# Engineering a nanobody against bacterial acyl carrier protein

The target is bacterial acyl carrier protein: MDKETLKSKVLKVVSDVLPEIDVDNIDMSAELTKKYGINSVSVIQIIVALEQEFGILYEDSELALGLYYDMNDLVDSVAAKVK

The starting nanobody, numbered sequentially like the target, is: EVQLVESGGGLVQAGGSLRLFCAASGFTISNYLVAWLRQAPGKRREWVAYILPDGRKRYADSVRDRFTISRDNAKNTVSLQMNSLKPEDTAIYFCAAIDVDPSRSRNGRGGEVHWGQGTQVTVSS

Computed backbone of the complex, before any changes:
């Protein structure tokens, strides 16, 4: 799967979980917590949805909000697991 | 009227145990991802453990092998058994019930979240 297609799918999952996030105008480098209000609960919701969408599994240590500064970090985490 | 209430917090010596409870009314807790989170003074609220509707359980590294999350569908509750407690486990513990149904998320309702009020756990040395 090419990187742009993966990014689009990840962003779709994020918008399905948090519809207030405008993924069409997203700043991929903005801090998730400050720009998009993502918190410890939101990141769990997103990761569970990503596991379902991509058929991947996250380790328990990978559920910490602090691992994901911006949306690029989230996309990269999926990319590392779909290979 | 939807309500989620934590109980079981308190003061305990290091090495001791506590069991927290999260009781739901007005909704069926087994249909939700139920998470325990905690917030220590001066720190961000962070997840501790959660249980999915399908029964899958997840734990933060700092509590793995010491804490056990369980669900009692008959009582509409989720519990967190906390063993071998350390002073660094001191925090306000919150439960949250999170709607993870993909059809509801795709219908624009988002991830509905029901929060408890929090219960204090203090572990003295």
């Amino acid at each position: 799967m090419d990187k742009e297609t993966l990014k689009s799918k990840v962003l779709k999952v994020v918008s399905d979980v948090l519809p207030e996030i405008d993924v069409d105008n997203i700043d991929m480098s903005a801090e998730l917590t400050k720009k998009y209000g993502i918190n410890s609960v939101s990141v769990i919701q997103i990761i569970v949805a990503l596991e379902q969408e991509f058929g991947i599994l996250y380790e328990d240590s990978e559920l910490a909000l602090g691992l994901y500064y911006d949306m690029n970090d989230l996309v990269d985490s999926v990319a590392a697991k779909v290979k | 009227e939807v309500q989620l209430v934590e109980s079981g917090g308190g003061l305990v010596q290091a090495g001791g145990s506590l069991r927290l409870f999260c009781a739901a009314s007005g909704f069926t807790i087994s249909n939700y991802l139920v998470a325990w989170l905690r917030q220590a003074p001066g720190k961000r609220r962070e997840w501790v453990a959660y249980i999915l509707p399908d029964g899958r359980k997840r734990y933060a590294d700092s509590v793995r092998d010491r804490f056990t999350i369980s669900r009692d569908n008959a009582k509409n509750t989720v519990s967190l058994q906390m063993n071998s407690l350390k002073p660094e486990d001191t925090a306000i513990y919150f439960c949250a019930a999170i709607d993870v149904d993909p059809s509801r998320s795709r219908n624009g309702r988002g991830g509905e979240v029901h929060w408890g009020q929090g219960t204090q756990v203090t572990v003295s040395s």

All structures and effects described here are computed predictions, evaluated where the two proteins meet, and none is measured.

## The binder's CDR loops

Step 1. Consider R58->A in CDR2. Relative to the parent (the best design so far, here the starting nanobody), predicted affinity is lowered. Alanine removes a long, positively charged side chain, but neither design can be placed reliably on the target, so no particular contact can be blamed.

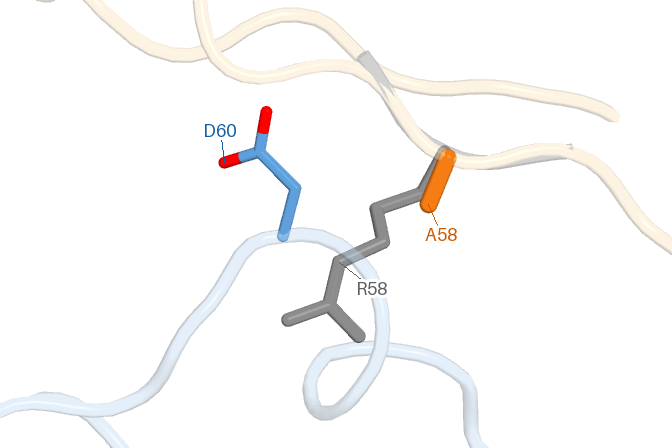
R58->A near target D60, with the parent overlaid on the variant's pose, the old side chain in gray, the new in orange and target residues in blue. Here and below, any dashes link polar atoms that lie close in one sampled model; the discussion ignores those that don't recur across predictions.

Step 2. With R58->F, the modelled association seems to deteriorate. The binding geometry remains uncertain. Since neither a small nor an aromatic side chain replaces arginine well, its charge or hydrogen bonding may be what matters.

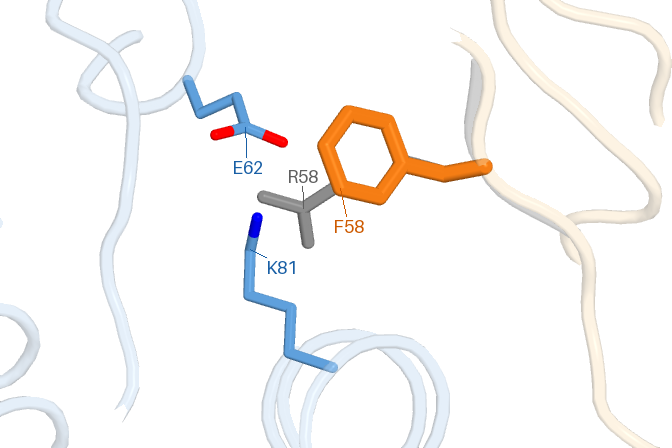
R58->F near target E62 and K81, with the parent overlaid on the variant's pose.

Step 3. If the binder receives R56->N + I98->V, it is expected to bind less strongly. CDR2 loses a charge and CDR3 loses a methyl group. There is no dependable model of the complex, and either substitution could be responsible.

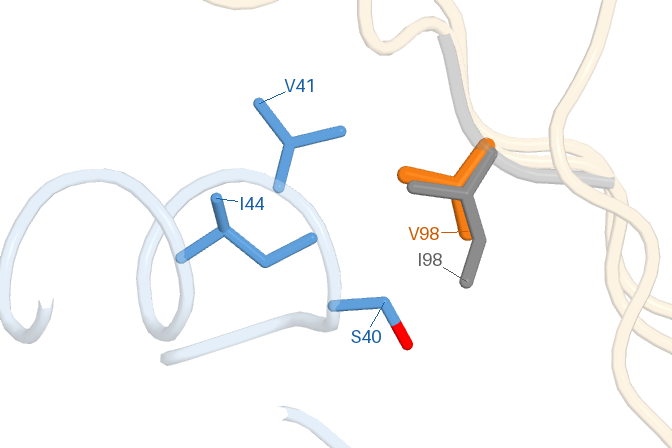
I98->V near target S40, V41 and I44, with the parent overlaid on the variant's pose.

Step 4. Under V113->D in CDR3, predicted binding is worse. A carboxylate is costly to bury in place of a hydrophobic group, although the uncertain placement leaves this a conjecture.

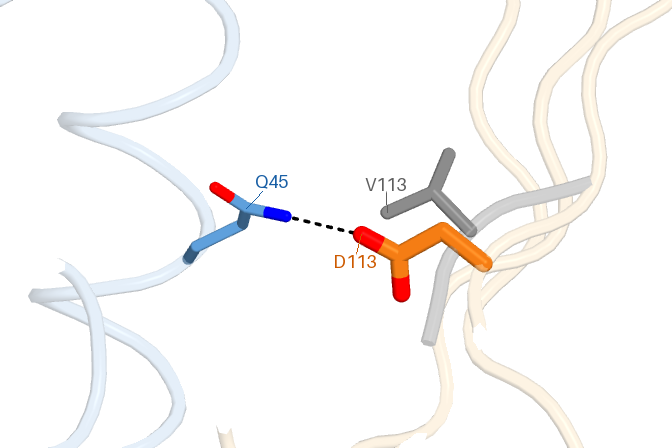
V113->D near target Q45, with the parent overlaid on the variant's pose.

Step 5. Consider L33->H in CDR1. Computed affinity falls below the parent's. A polar ring replaces an aliphatic side chain, but there are no trustworthy contacts to explain the loss.

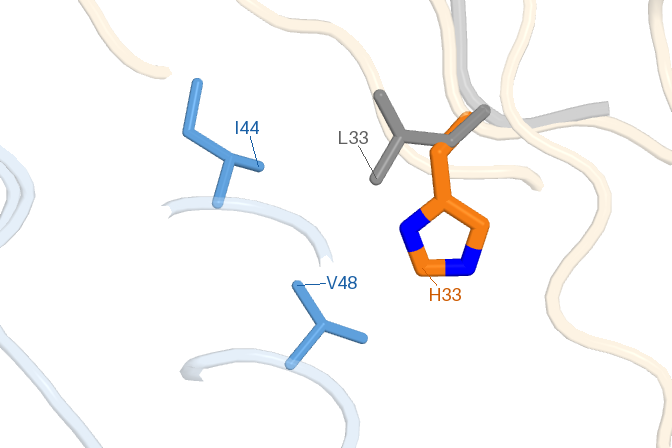
L33->H beside target I44 and V48.

Step 6. With S103->G in CDR3, the predicted association seems to hold. The binder's placement is still unresolved, and the serine side chain appears to add little. The starting design remains the parent.

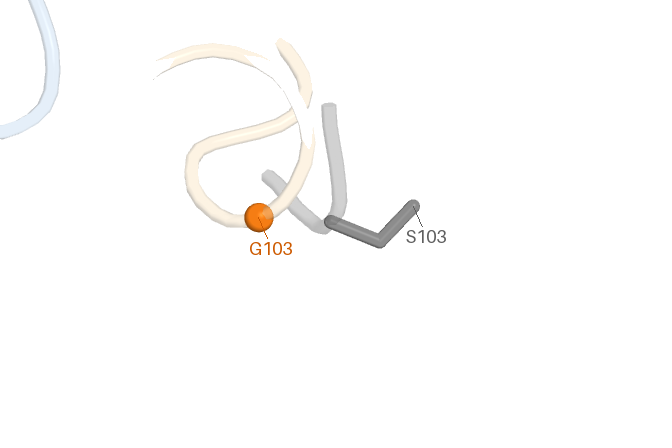
S103->G, with no target residue near enough to be shown.

## Around target V17 and the V41 to Q52 helix

Step 7. If the binder receives Y50->I + G111->L, it is predicted to bind much more strongly. A well-defined complex now emerges. In CDR2, I50 rests against target I44. In CDR3, L111 lies against target V17, while its backbone hydrogen-bonds to target Q45.

Leucine offers a hydrophobic surface that glycine lacks, and isoleucine suits an aliphatic partner, but this step cannot divide the credit between them. Both substitutions are carried forward.

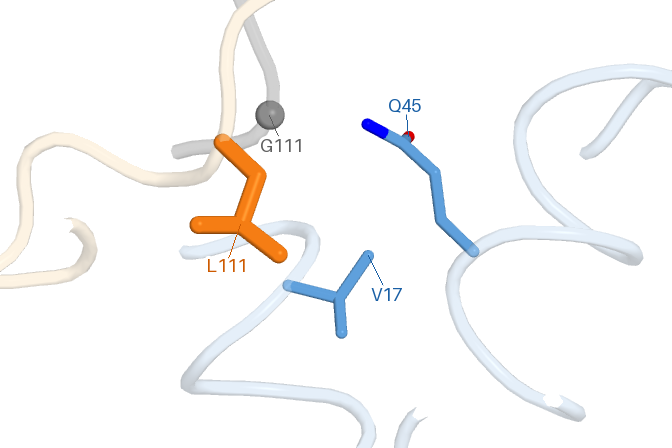
G111->L beside target V17 and Q45.

Step 8. Under P102->S in CDR3, modelled binding is essentially unaffected. Proline only grazes target Q52, and serine only grazes target A49 and Q52, which suggests a position at the edge of the interface. The parent keeps proline.

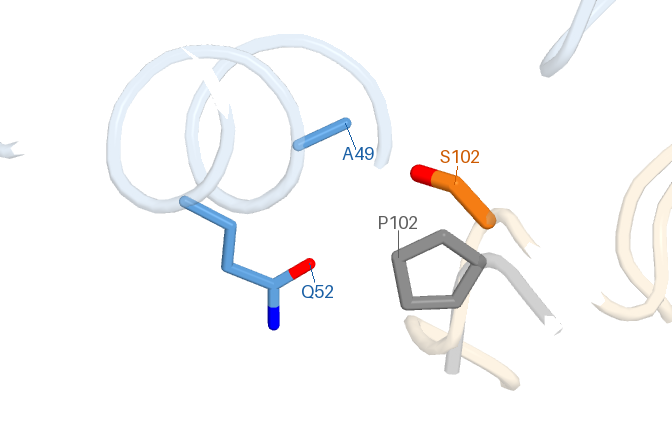
P102->S beside target A49 and Q52.

Step 9. Consider I98->L in CDR3. Relative to the parent, predicted affinity is greatly raised. Isoleucine contacts target V41 and Q45, whereas leucine keeps both and also reaches target I44. The backbone of binder E112 gains a hydrogen bond to target Q45 as well.

These side chains are isomers, so shape is the likely cause: branching farther from the backbone seems to fit the helix surface better. This variant becomes the parent.

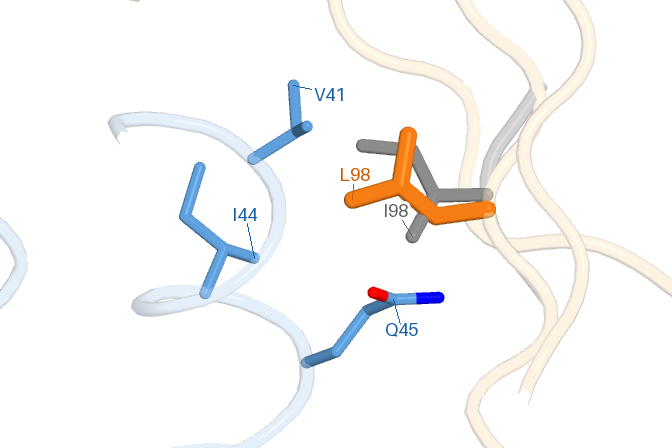
I98->L against target V41, I44 and Q45.

## CDR3 at target D16, V41 and V48

Step 10. With S105->A, the computed association seems to improve. Serine touches target D16 and hydrogen-bonds to its backbone, while alanine keeps the contact without the bond. Elsewhere, binder P102 settles against target Q52, and binder V100 loses contact with target Q45.

A hydrogen bond has to repay the cost of stripping water from its partners, and this one may not. Alternatively, the loop may simply sit better with alanine. A105 is carried forward.

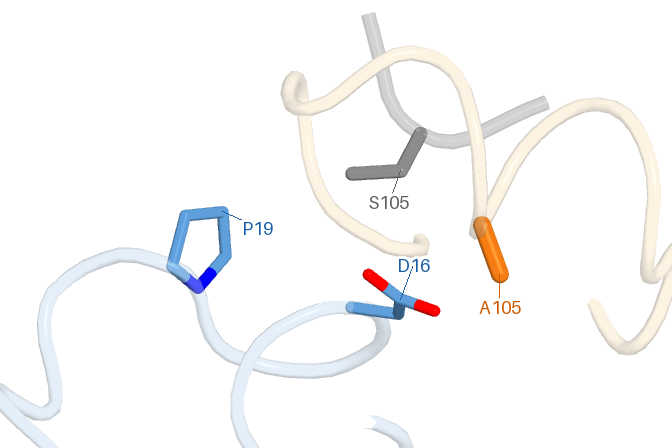
S105->A beside target D16 and P19.

Step 11. If the binder receives A105->N + V113->F, it is expected to bind far less strongly. Asparagine adds a hydrogen bond to target D16, but phenylalanine gives up valine's contact with target V41 and merely brushes target Q45. The main-chain hydrogen bond between binder L111 and target V17 disappears, as does the contact of binder P102 with target Q52.

New contacts from binder L33, L37 and V100 do not compensate. The aromatic ring may displace the loop, though the paired substitutions leave the cause open. Neither is kept.

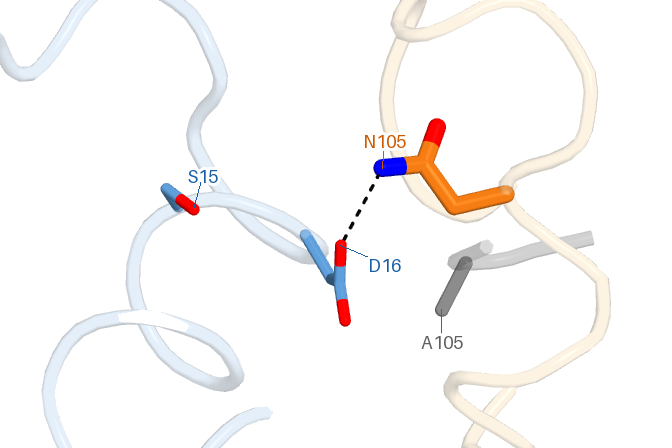
A105->N beside target S15 and D16.

Step 12. Under V113->L, predicted binding is far worse. Leucine meets target V41 as valine does. Binder L33, I50 and V100 gain contacts with target V48, I44 and Q45, respectively, while binder P102 leaves target Q52.

These changes do not readily explain so large a loss. Together with the aspartate and phenylalanine variants, the result suggests a need for a compact hydrophobic residue, and valine stays.

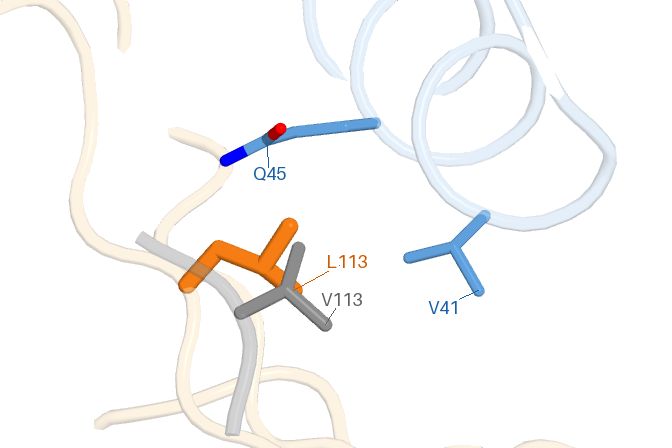
V113->L beside target V41 and Q45.

Step 13. Consider V100->S. Modelled affinity drops far below the parent's. Both side chains touch target V48, which binder L33 now also reaches, and binder P102 shifts from target Q52 to A49. A hydroxyl is probably a poor partner for the nonpolar target V48, so the contact survives but may be worth much less. The parent is unchanged.

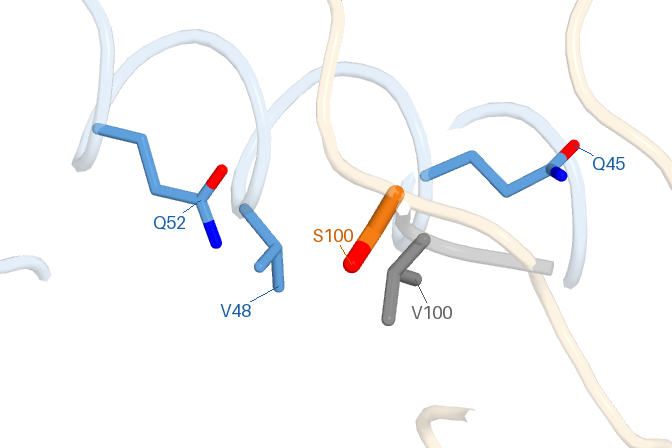
V100->S among target Q45, V48 and Q52.

## CDR2 near target L57 and L63

Step 14. With R56->F, the predicted association seems to deteriorate sharply. Arginine makes only glancing contact with target L57, yet the variant can no longer be positioned reliably. That slight contact does not account for the result. One possibility is that the positive charge helps attract the target's acidic surface from a distance. R56 is retained.

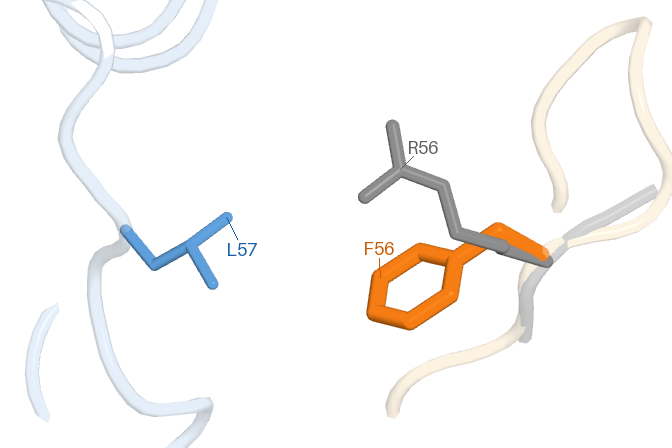
R56->F near target L57, with the variant overlaid on the parent's pose.

Step 15. If the binder receives I50->Y + P102->I, it is predicted to bind less strongly. In the current parent, I50 only skims target L63, whereas tyrosine lies against target I44 and L63. In CDR3, isoleucine contacts target D16 instead of proline's partner, Q52, and binder V100 regains target Q45.

Added contact evidently need not mean a better fit. The loss cannot be assigned to either substitution, and both are discarded.

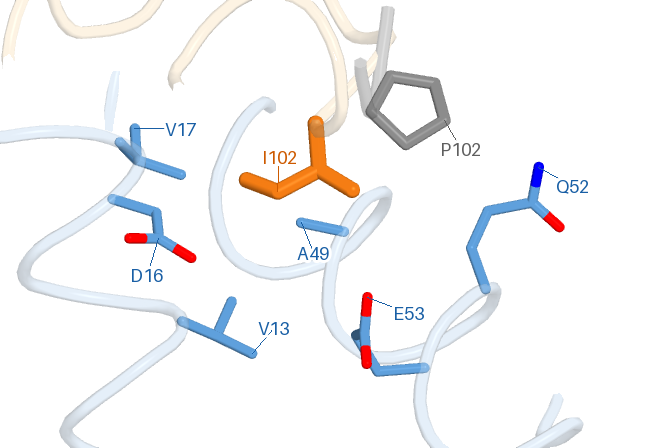
P102->I among target V13, D16, V17, A49, Q52 and E53.

## CDR3 at target V17 and Q45

Step 16. Under L111->N, computed binding is far worse. The main-chain hydrogen bond to target V17 persists, but leucine's packing against target V17 and Q45 is lost. Asparagine is similar in size but polar, so hydrophobic packing appears to be leucine's contribution. The parent keeps L111.

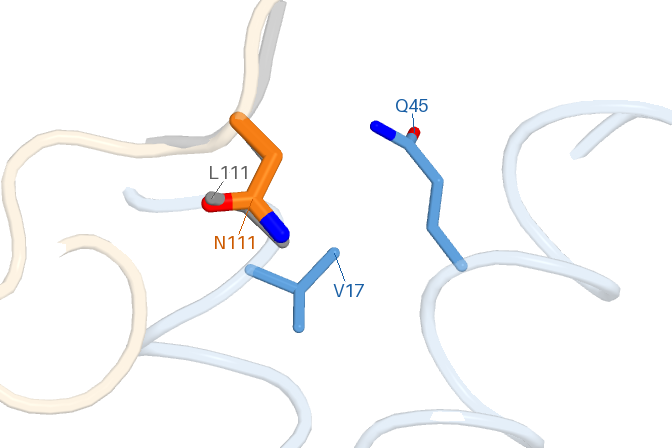
L111->N beside target V17 and Q45.

Step 17. Consider L98->I + L111->G, which restores the starting residues at both positions. Relative to the parent, predicted affinity is greatly lowered. Binder I98 falls short of target I44. Glycine makes backbone hydrogen bonds to target V17 and Q45 but has no side chain to lay against them. The backbones of binder D99 and E112 also lose their hydrogen bonds to target Q45.

Steps 9 and 16 suggest that both leucines matter, although their shares here are unknown. Both are retained.

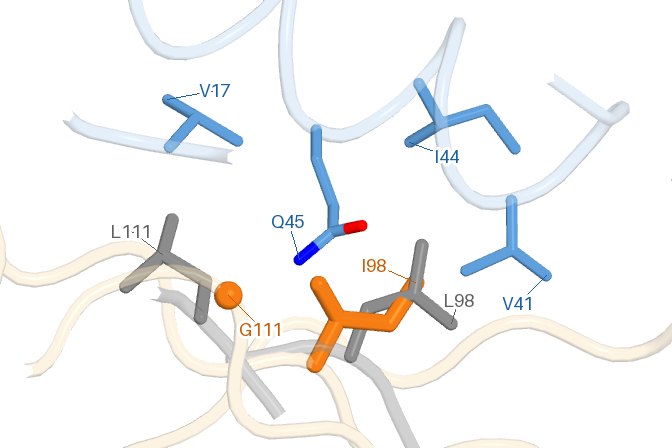
L98->I + L111->G against target V17, V41, I44 and Q45.

## The whole interface

The best design carries Y50->I + I98->L + S105->A + G111->L. It forms a confidently modelled complex and is predicted to bind far better than the starting nanobody.

Its sequence is: EVQLVESGGGLVQAGGSLRLFCAASGFTISNYLVAWLRQAPGKRREWVAIILPDGRKRYADSVRDRFTISRDNAKNTVSLQMNSLKPEDTAIYFCAALDVDPSRARNGRGLEVHWGQGTQVTVSS

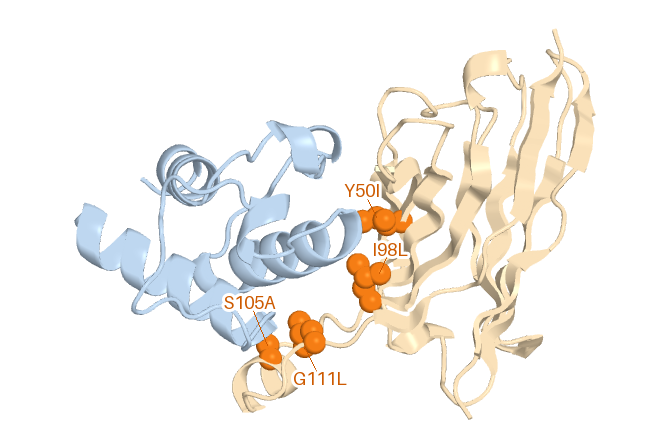
The final complex, with the target in pale blue, the binder in pale orange and side chains that differ from the start as orange spheres.

## What the target wants from a binder

The predictions favor closely fitted aliphatic side chains over target V17, V41, I44 and V48. In the binder, this means leucine at 98 and 111 and valine at 100 and 113. Binder L33, L37, W47 and W115 extend the packing around target V41 and I44, while the backbones of binder D99 and E112 hydrogen-bond to target Q45. Alanine is preferred to serine at binder position 105. I50 belongs to the best design, but its own effect is never isolated.

Beside this hydrophobic patch, the models favor positive charge. Binder R58 forms salt bridges with target E51 and D60, a plausible reason for the losses in steps 1 and 2. Binder R64, though never varied, also pairs with target D60.

For the binder, the predictions argue against removing the arginines at 56 and 58, placing polar residues at 33, 100, 111 or 113, and enlarging the side chain at 113. They favor matching shape as well as chemistry, since even exchanges among valine, isoleucine and leucine can greatly change the expected affinity.